# Side-chain substitutions in a minibinder for a LytTR-type domain

The target is an HTH LytTR-type domain-containing protein from Christensenella hongkongensis, and the sequence used here may be just one domain of it. The site is a group of strands and adjoining loops, facing an 84-residue helical minibinder.

Target sequence: MRLKLEQDTTLDDIHILIQYAEKSEVLKRLVRAVKSCEEKMEAFDRERKLMLNVTDIYYFESVDKKTFACCREKVYYVADRLYQLKNNLAGYGFVQINKACLLNINVLSSMRSMLNSKMEATLANGERVNVSRRYIHEIKEALKGGYPNGSGVVQKLF

Starting binder: MSLEEKLEESKKKIEEKYDSLLESYKKGKYPKGFIIKFLAYEADQAAKDLENDLKRFPKKKKEYEKFLKKIQKKLKEELKKLEQ

Modelled complex:
């Protein structure tokens, strides 16, 4: 894959042209990464509304029928239910990994096998989360796009 | 409701959340990193809810804030023990 950066000071925003011979999982991952850079969603700190960058969200966790966006250091309340987020954010690399958790695979560093056919995912900030047996196929399918394969290294786009 | 009653109710709710979160970790329901951040979130919400009530009572405010720090520290220490 070749990347060319050209400065054009007459532009008011980044222009991206992606040329490819055939559709591929690498292309899907690249388009997803580009879209994620611009995607924001509403979250709440008490009654105060704020906008989160989708790329900053490590996972969503459901607690007592409420959903929380879990960033590197903080959590924020979000109004959407987990199933709505799964549907709306599937294109941005969010995959359900257990009954209560929707994980951003873009912050996944590694995975290891656990007892009873479960897996443990390690995230970029060192957090560990459990992947239930029922959800392993789904996260493995999402990782086919060239994200971490358990090595602990995430390939970066230029 | 009196300030003293509000403070005791708030502390009780935070302690119940602490117990529930620690139990959830033992059962493998929620991960350590989430539990730590979530108790901090709950503590922050509780402090903000009482902010105006505590303005005129700096000694009670200091004691309440010390309680919140202590329970957060206790959670981190217990989770570290259980991780081994």
């Amino acid at each position: 894959m070749r990347l060319k950066l050209e400065q054009d000071t007459t532009l008011d925003d980044i222009h991206i042209l992606i040329q490819y011979a055939e559709k591929s999982e690498v292309l899907k991952r690249l388009v997803r990464a580009v879209k994620s850079c611009e995607e924001k969603m509403e979250a709440f700190d008490r009654e105060r509304k704020l906008m989160l960058n989708v790329t900053d969200i490590y996972y969503f966790e459901s607690v007592d029928k409420k959903t929380f966006a879990c960033c590197r250091e903080k959590v924020y309340y979000v109004a959407d239910r987990l199933y709505q987020l799964k549907n709306n954010l599937a294109g941005y690399g969010f995959v359900q990994i257990n009954k209560a958790c929707l994980l951003n695979i873009n912050v996944l560093s590694s995975m290891r096998s656990m007892l009873n056919s479960k897996m443990e995912a390690t995230l970029a900030n060192g957090e560990r989360v459990n992947v239930s047996r029922r959800y392993i196929h789904e996260i493995k399918e999402a990782l086919k796009g060239g994200y971490p394969n358990g090595s602990g290294v995430v390939q970066k786009l230029f | 409701m009196s300030l003293e009653e509000k403070l005791e109710e708030s502390k009780k709710k935070i302690e119940e959340k602490y117990d529930s979160l620690l139990e959830s970790y033992k059962k493998g329901k929620y991960p350590k990193g989430f539990i730590i951040k979530f108790l901090a979130y709950e503590a922050d919400q509780a402090a903000k809810d009482l902010e105006n009530d505590l303005k005129r009572f700096p000694k009670k405010k200091k004691e309440y804030e010390k309680f919140l720090k202590k329970i957060q520290k206790k959670l981190k220490e217990e989770l570290k023990k259980l991780e081994q």

All structures and binding outcomes here come from computation, not measurement.

The target's strands offer a nonpolar patch of Tyr59, Val63, Phe68, Cys70 and Val75, with the charged Asp45, Arg46, Glu47, Glu61, Asp64 and Glu127 nearby. The binder meets it with helix 2 and the preceding loop. Each step modifies the parent sequence, meaning the best design so far, and is compared with it.

## Step 1: p.Lys48Phe

This helix 2 substitution is predicted to boost binding. Lys48 forms a salt bridge with target Asp45 and lies against target Arg46. Phe48 gives up the bridge but keeps the Arg46 contact, while binder Lys37 gains one with target Val75. An aromatic ring may be a better neighbour for arginine than another positive charge. The variant becomes the parent sequence.

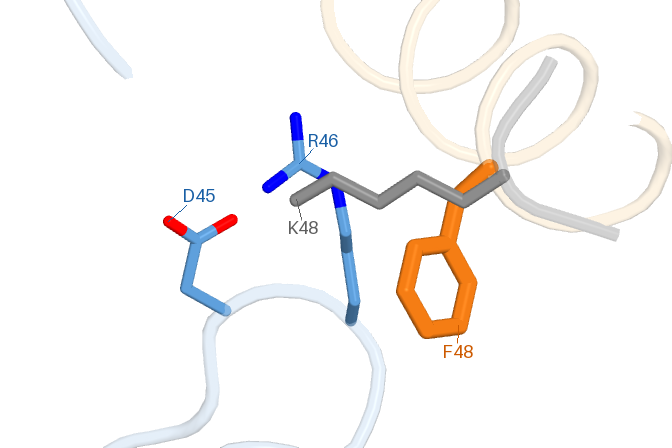
p.Lys48Phe beside target Asp45 and Arg46, with the old side chain gray, the new one orange and target residues blue. The close-ups each come from a single predicted structure, whose polar contacts are dashed; some don't hold up in repeat predictions, and the text doesn't count them.

## Step 2: p.Phe38Tyr

Adding a hydroxyl to this helix 2 ring is predicted to diminish binding. Both rings rest against target Val63 and Phe68, and the variant even gains a salt bridge from binder Lys17 to target Asp64. The contacts do not explain the loss, although the hydroxyl finds no target partner here. Phe38 stays.

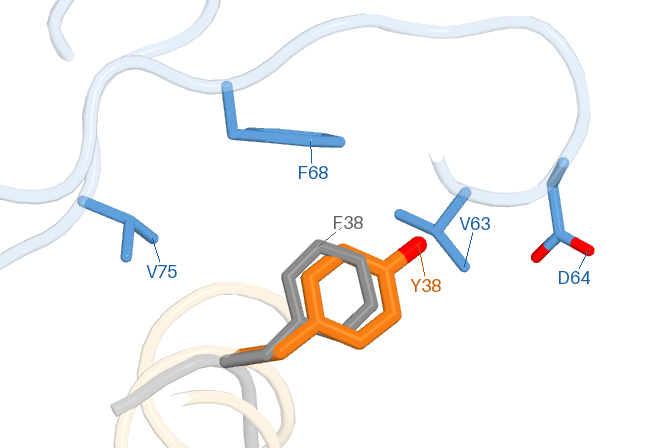
p.Phe38Tyr with target Val63, Asp64, Phe68 and Val75.

## Step 3: p.Gly33His

With histidine at this helix 2 position, the binder is predicted to bind much more weakly. Gly33 only grazes target Tyr59 and Glu127. His33 presses against Glu127, but binder Phe34 loses its backbone hydrogen bond to Tyr59, and binder Lys37 loses touch with target Lys74. Glycine's lack of a side chain probably lets the helix sit close, and it is retained.

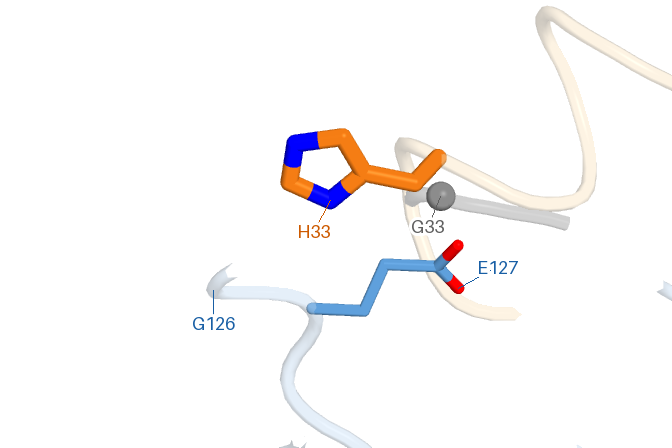
p.Gly33His near target Gly126 and Glu127.

## Step 4: p.Gly33Asp/p.Phe34Leu/p.Gln45Asp

These helix 2 substitutions are predicted to be very harmful, and the binder cannot be placed reliably. In the parent sequence, Phe34 touches target Tyr59, Glu61, Val63 and Cys70, and Gln45 hydrogen-bonds to the backbone of target Arg46. Leucine may underfill the ring's space, and Asp33 could repel target Glu127, but their effects cannot be separated. None is kept.

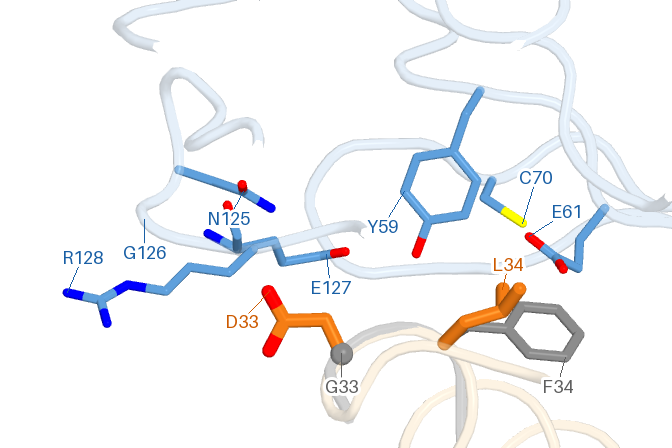
p.Phe34Leu and p.Gly33Asp laid onto the earlier pose, near target Tyr59, Glu61, Cys70 and Glu127.

## Step 5: p.Phe34Val/p.Lys37Leu/p.Phe48Asp

Together, these helix 2 changes are predicted to diminish binding sharply. The binder shifts, leaving Val34 against target Glu61 and Phe68. Lys37 normally forms a salt bridge with target Glu127 and a hydrogen bond to the Cys71 backbone; Leu37 can make neither and settles among target Arg46, Phe68, Val75 and Tyr76. Asp48 loses the Arg46 contact. Removing several anchors at once probably lets the helix slide, and the variant is dropped.

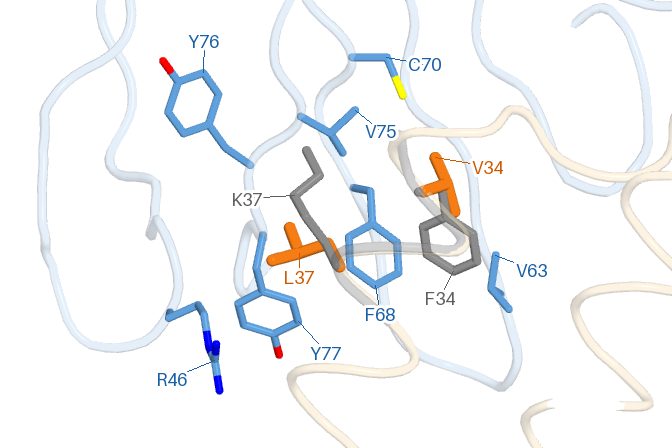
p.Lys37Leu and p.Phe34Val, with the old binder laid onto the new pose, near target Arg46, Phe68, Val75 and Tyr76.

## Step 6: p.Pro31Tyr/p.Asp44Leu/p.Phe48Tyr

One loop substitution and two in helix 2 give a design predicted to bind far more weakly. Tyr31 keeps proline's contact with target Val129 and adds hydrogen bonds to Asn98 and the Asn130 backbone. Tyr48 stays beside target Arg46 and hydrogen-bonds to Glu47, while position 44 remains at the fringe. These added contacts leave the decline unexplained. The parent sequence stands.

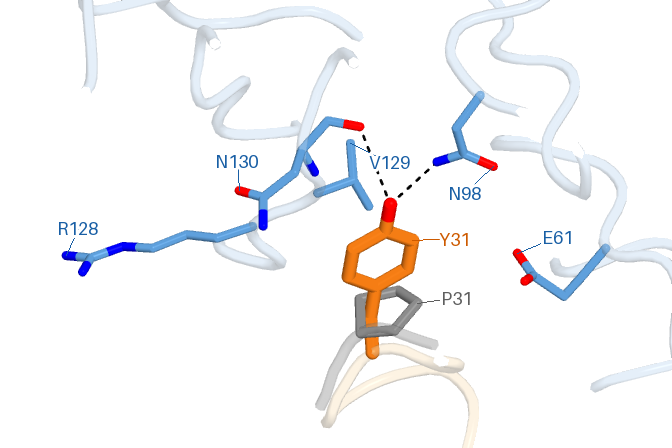
p.Pro31Tyr with target Asn98, Arg128, Val129 and Asn130.

## Step 7: p.Lys27Ser/p.Pro31Ser/p.Phe57Ala

This trio is predicted to be helpful. Position 27 in helix 1 and position 57 in a later loop make no lasting contact with the target, before or after. Ser31 only brushes target Val129, where proline sat firmly, and binder Lys37 loses contact with target Lys74 and Val75. The contacts offer no explanation, and the benefit could lie in the binder's own fold. All three are carried forward.

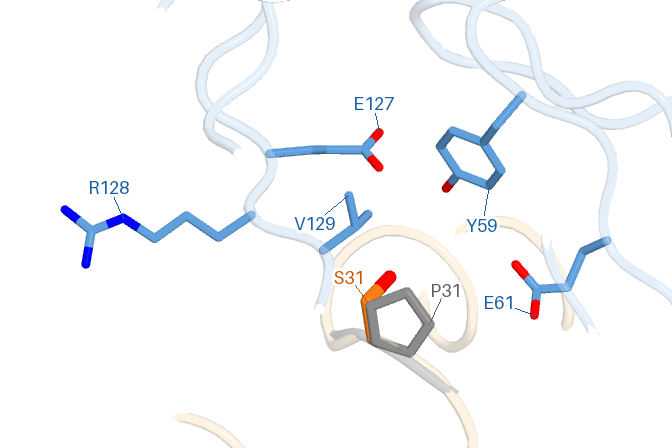
p.Pro31Ser near target Tyr59, Glu127, Arg128 and Val129.

## Step 8: p.Tyr30Arg/p.Phe48Lys/p.Glu65Lys

These substitutions are predicted to be harmless, leaving binding about the same. In the loop, Arg30 trades tyrosine's packing against target Glu61 and Val63 for a salt bridge with Glu61, preserving the hydrogen bond to the Ser62 backbone. Lys48 recovers its bridge to target Asp45 but loses phenylalanine's contact with Glu47. Position 65, in helix 3, stays off the interface. Binder Phe34 and Gln45 each lose a hydrogen bond, so gains and losses may cancel. The parent sequence is unchanged.

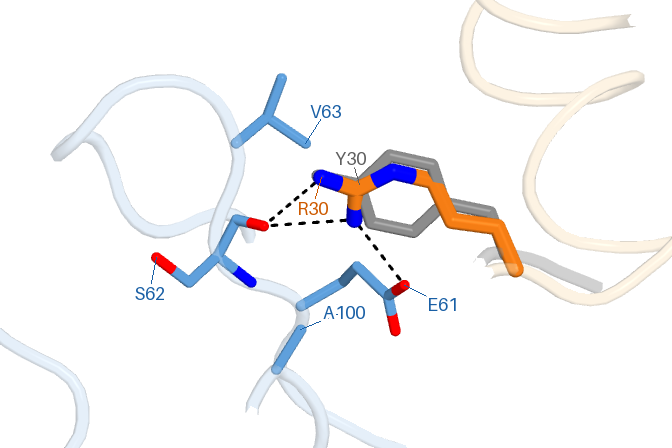
p.Tyr30Arg with target Glu61, Ser62, Val63 and Ala100.

## Step 9: p.Phe34Lys/p.Phe38Arg/p.Gln45Ile

Rewriting these helix 2 positions is predicted to be severely harmful, and no dependable binding arrangement emerges. The two phenylalanines normally cover target Val63, Phe68 and Cys70 between them. Charged replacements would be costly to bury there, and Ile45 cannot make glutamine's side-chain hydrogen bond to the target. The variant is set aside.

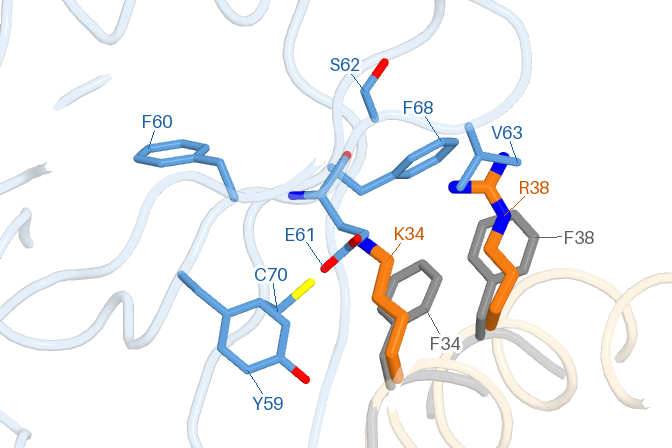
p.Phe34Lys and p.Phe38Arg laid onto the earlier pose, near target Tyr59, Val63, Phe68 and Cys70.

## Step 10: p.Tyr30Asn/p.Phe34Trp/p.Lys37His

This combination, spanning the loop and helix 2, is predicted to diminish binding greatly. Its position on the target is too uncertain to read new contacts. Asn30 would offer target Val63 less surface than tyrosine, Trp34 may be too bulky, and the shorter, mostly neutral His37 is unlikely to replace lysine's bridge to target Glu127. None is adopted.

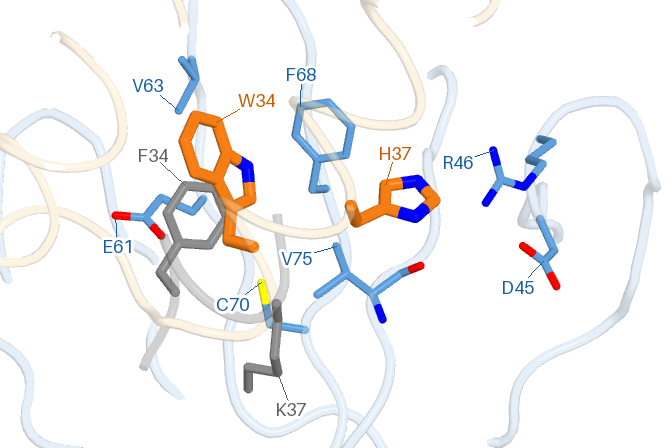
p.Phe34Trp and p.Lys37His with target Glu61, Val63, Phe68, Cys70 and Val75.

## Step 11: p.Tyr30Lys/p.Phe38Tyr/p.Glu42Leu

The binder carrying these loop and helix 2 substitutions is predicted to bind more tightly. Lys30 keeps tyrosine's contacts with target Glu61, Val63 and the Ser62 backbone, and adds a salt bridge to Glu61. Tyr38 still covers target Val63 and Phe68, and now hydrogen-bonds to Asp64, which also pairs with binder Lys17. Position 42 stays clear of the target. Binder Lys37 regains target Lys74 and Val75 but loses a hydrogen bond to Tyr59, and binder Gln45 lets go of Arg46.

Tyr38 alone was unfavorable in step 2, so its value may depend on its hydroxyl finding a partner. No single substitution can be credited, and all three enter the parent sequence.

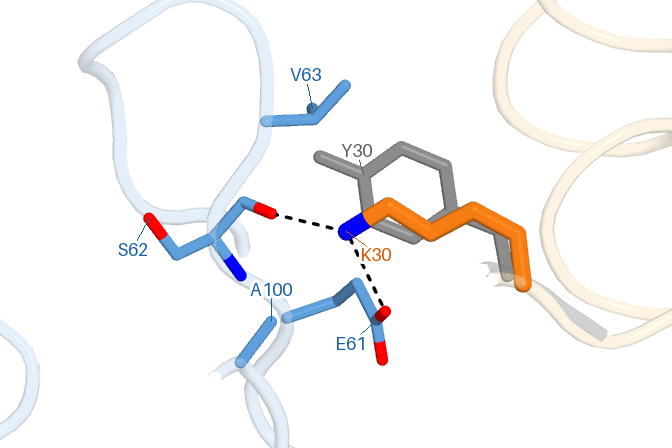
p.Tyr30Lys with target Glu61, Ser62, Val63 and Ala100.

## Step 12: p.Ser31Gln/p.Gly33His/p.Phe48Glu

Binding is predicted to diminish steeply with this set. In the loop, Gln31 reaches further than serine, touching target Val129 and the Asn130 backbone. Glu48 exchanges phenylalanine's contact with target Glu47 for a salt bridge to Arg46. His33 again meets target Glu127, while binder Lys30 loses its packing against Glu61. Histidine is the likeliest cause, given its effect alone in step 3. The variant is discarded.

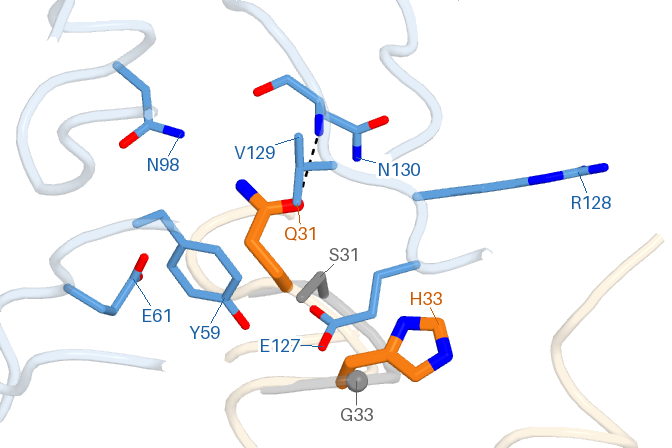
p.Ser31Gln and p.Gly33His near target Tyr59, Glu127, Val129 and Asn130.

## Step 13: p.Ser31Gln/p.Phe34Val/p.Phe48Glu

This variant is predicted to bind much more weakly. Gln31 hydrogen-bonds to the target's Arg128 backbone, but Val34 only skims the surface that phenylalanine covers, and Glu48 sits near the like-charged target Glu47. Binder Lys30 and Lys37 both lose their hydrogen bonds to the target backbone. Valine is probably too short to seat helix 2, although repulsion may contribute. Nothing is carried forward.

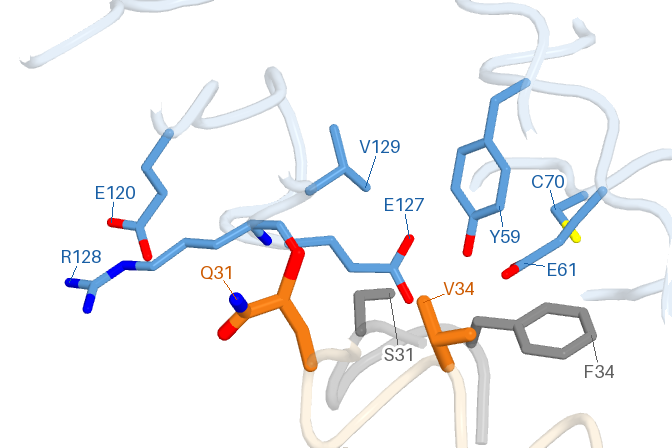
p.Phe34Val and p.Ser31Gln near target Tyr59, Glu61, Cys70 and Arg128.

## Step 14: p.Tyr38Ile

Isoleucine at this helix 2 position is predicted to be harmful. It keeps tyrosine's contact with target Phe68 but loses Val63 and Asp64, including the hydrogen bond. Being nonpolar seems insufficient without a ring's reach, and Tyr38 remains.

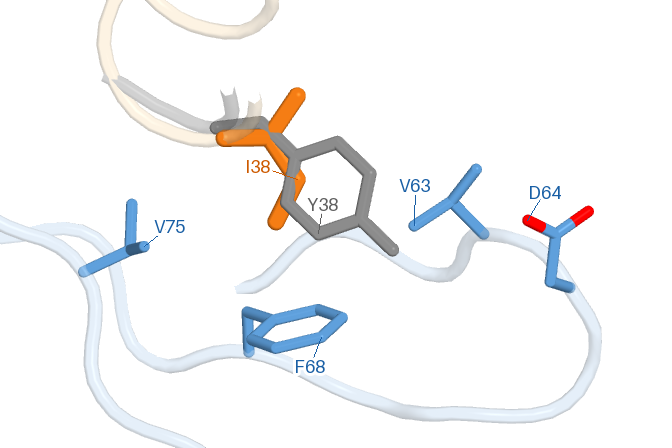
p.Tyr38Ile with target Val63, Asp64, Phe68 and Val75.

## Step 15: p.Lys37Val/p.Asp44Gln/p.Phe48Gln

These helix 2 substitutions are predicted to diminish binding drastically, with no trustworthy placement of the binder. Lys37 normally runs along target Glu73, Lys74 and Val75 and bonds to Glu127 and the Cys71 backbone. Valine has neither the length nor the charge for that role. Gln48 also removes the ring beside target Arg46, while Asp44 has little contact to lose. The parent sequence is kept.

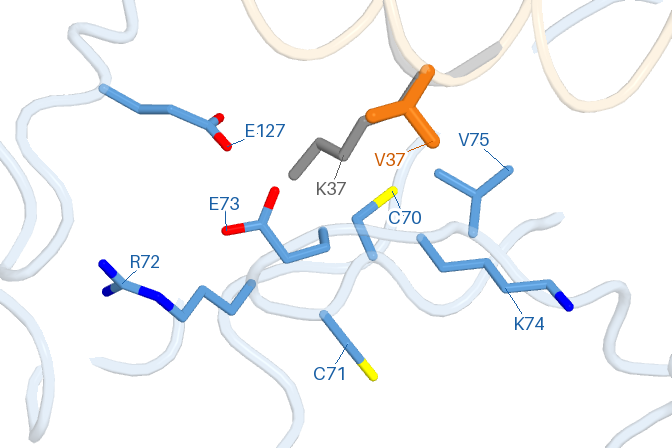
p.Lys37Val laid onto the earlier pose, near target Cys71, Glu73, Lys74, Val75 and Glu127.

## Step 16: p.Gly33Lys/p.Phe34Tyr/p.Lys37Val

Changing this stretch of helix 2 is predicted to be very harmful, and the modelled complex is unreliable. Lys33 adds bulk where glycine approaches target Tyr59, Tyr34 could bury a hydroxyl in phenylalanine's largely nonpolar seat, and Val37 removes the bridge to target Glu127. Any of these could contribute, and none is retained.

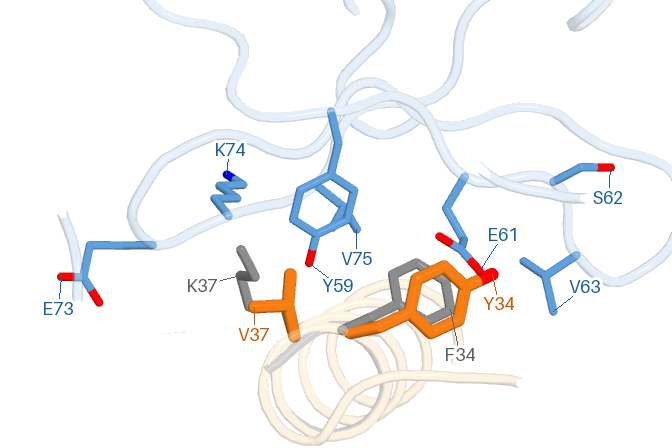
p.Phe34Tyr and p.Lys37Val laid onto the earlier pose, near target Tyr59, Glu61, Val63 and Val75.

## Step 17: p.Gly33Lys/p.Lys37Pro/p.Phe48Glu

With these helix 2 substitutions, the design is predicted to bind far more weakly, and no convincing pose appears. Proline cannot reproduce lysine's bonds to target Cys71 and Glu127, and may kink the helix. Lys33 could crowd the space glycine leaves, and Glu48 replaces the ring with an acid near target Glu47. The parent sequence stays.

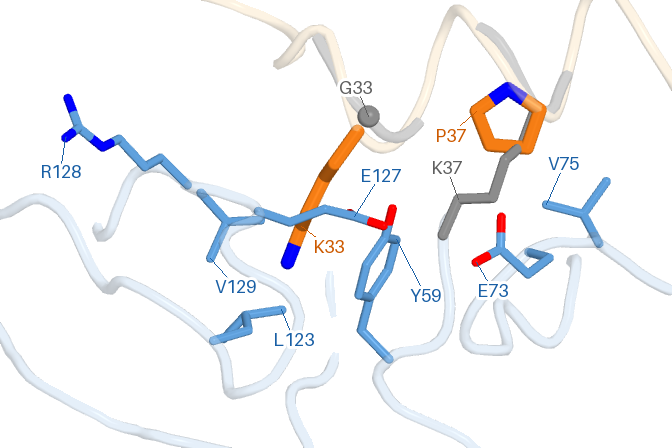
p.Lys37Pro and p.Gly33Lys laid onto the earlier pose, near target Tyr59, Glu73, Val75 and Glu127.

## The resulting design

The best design comes from step 11 and carries p.Lys27Ser/p.Tyr30Lys/p.Pro31Ser/p.Phe38Tyr/p.Glu42Leu/p.Lys48Phe/p.Phe57Ala. It is predicted to bind far more tightly than the starting binder, with a confidently modelled interface.

Final binder: MSLEEKLEESKKKIEEKYDSLLESYKSGKKSKGFIIKYLAYLADQAAFDLENDLKRAPKKKKEYEKFLKKIQKKLKEELKKLEQ

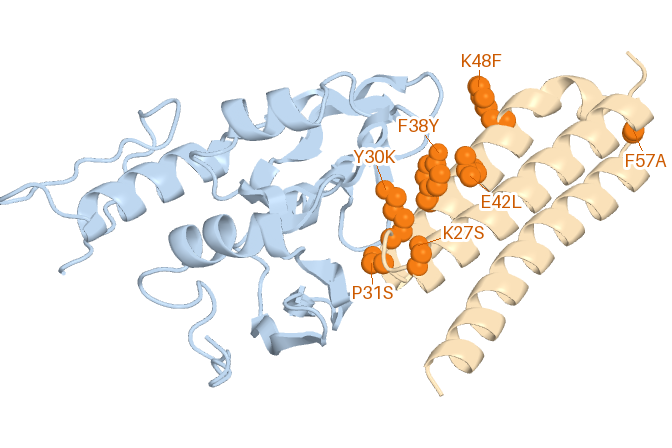
The whole final complex, with the target pale blue, the binder pale orange and side chains that differ from the start shown as orange spheres.

## What this target wants from a binder

The predictions favor a row of aromatic rings along binder helix 2. Phe34 covers target Tyr59, Val63, Cys70 and Val75, a ring at position 38 spans Val63 and Phe68, and Tyr41, never varied, lies against Phe68 and Val75. Tyrosine at 38 appears to suit a setting where its hydroxyl reaches Asp64. Further along, Phe48 is favored beside Arg46 and Glu47.

Around these rings, the predictions favor long, positive side chains: binder Lys30 for target Glu61, Lys37 for Glu127 and Lys17 for Asp64. Lys30 and Lys37 also supply packing and hydrogen bonds to the target backbone.

The predictions argue against bulk in place of Gly33, isoleucine at 38, acids at 48 and replacing Phe34 or Lys37, although only histidine at 33 and isoleucine at 38 are tested alone. They also favor keeping position 31 small, since variants with tyrosine or glutamine there fare much worse despite their new hydrogen bonds.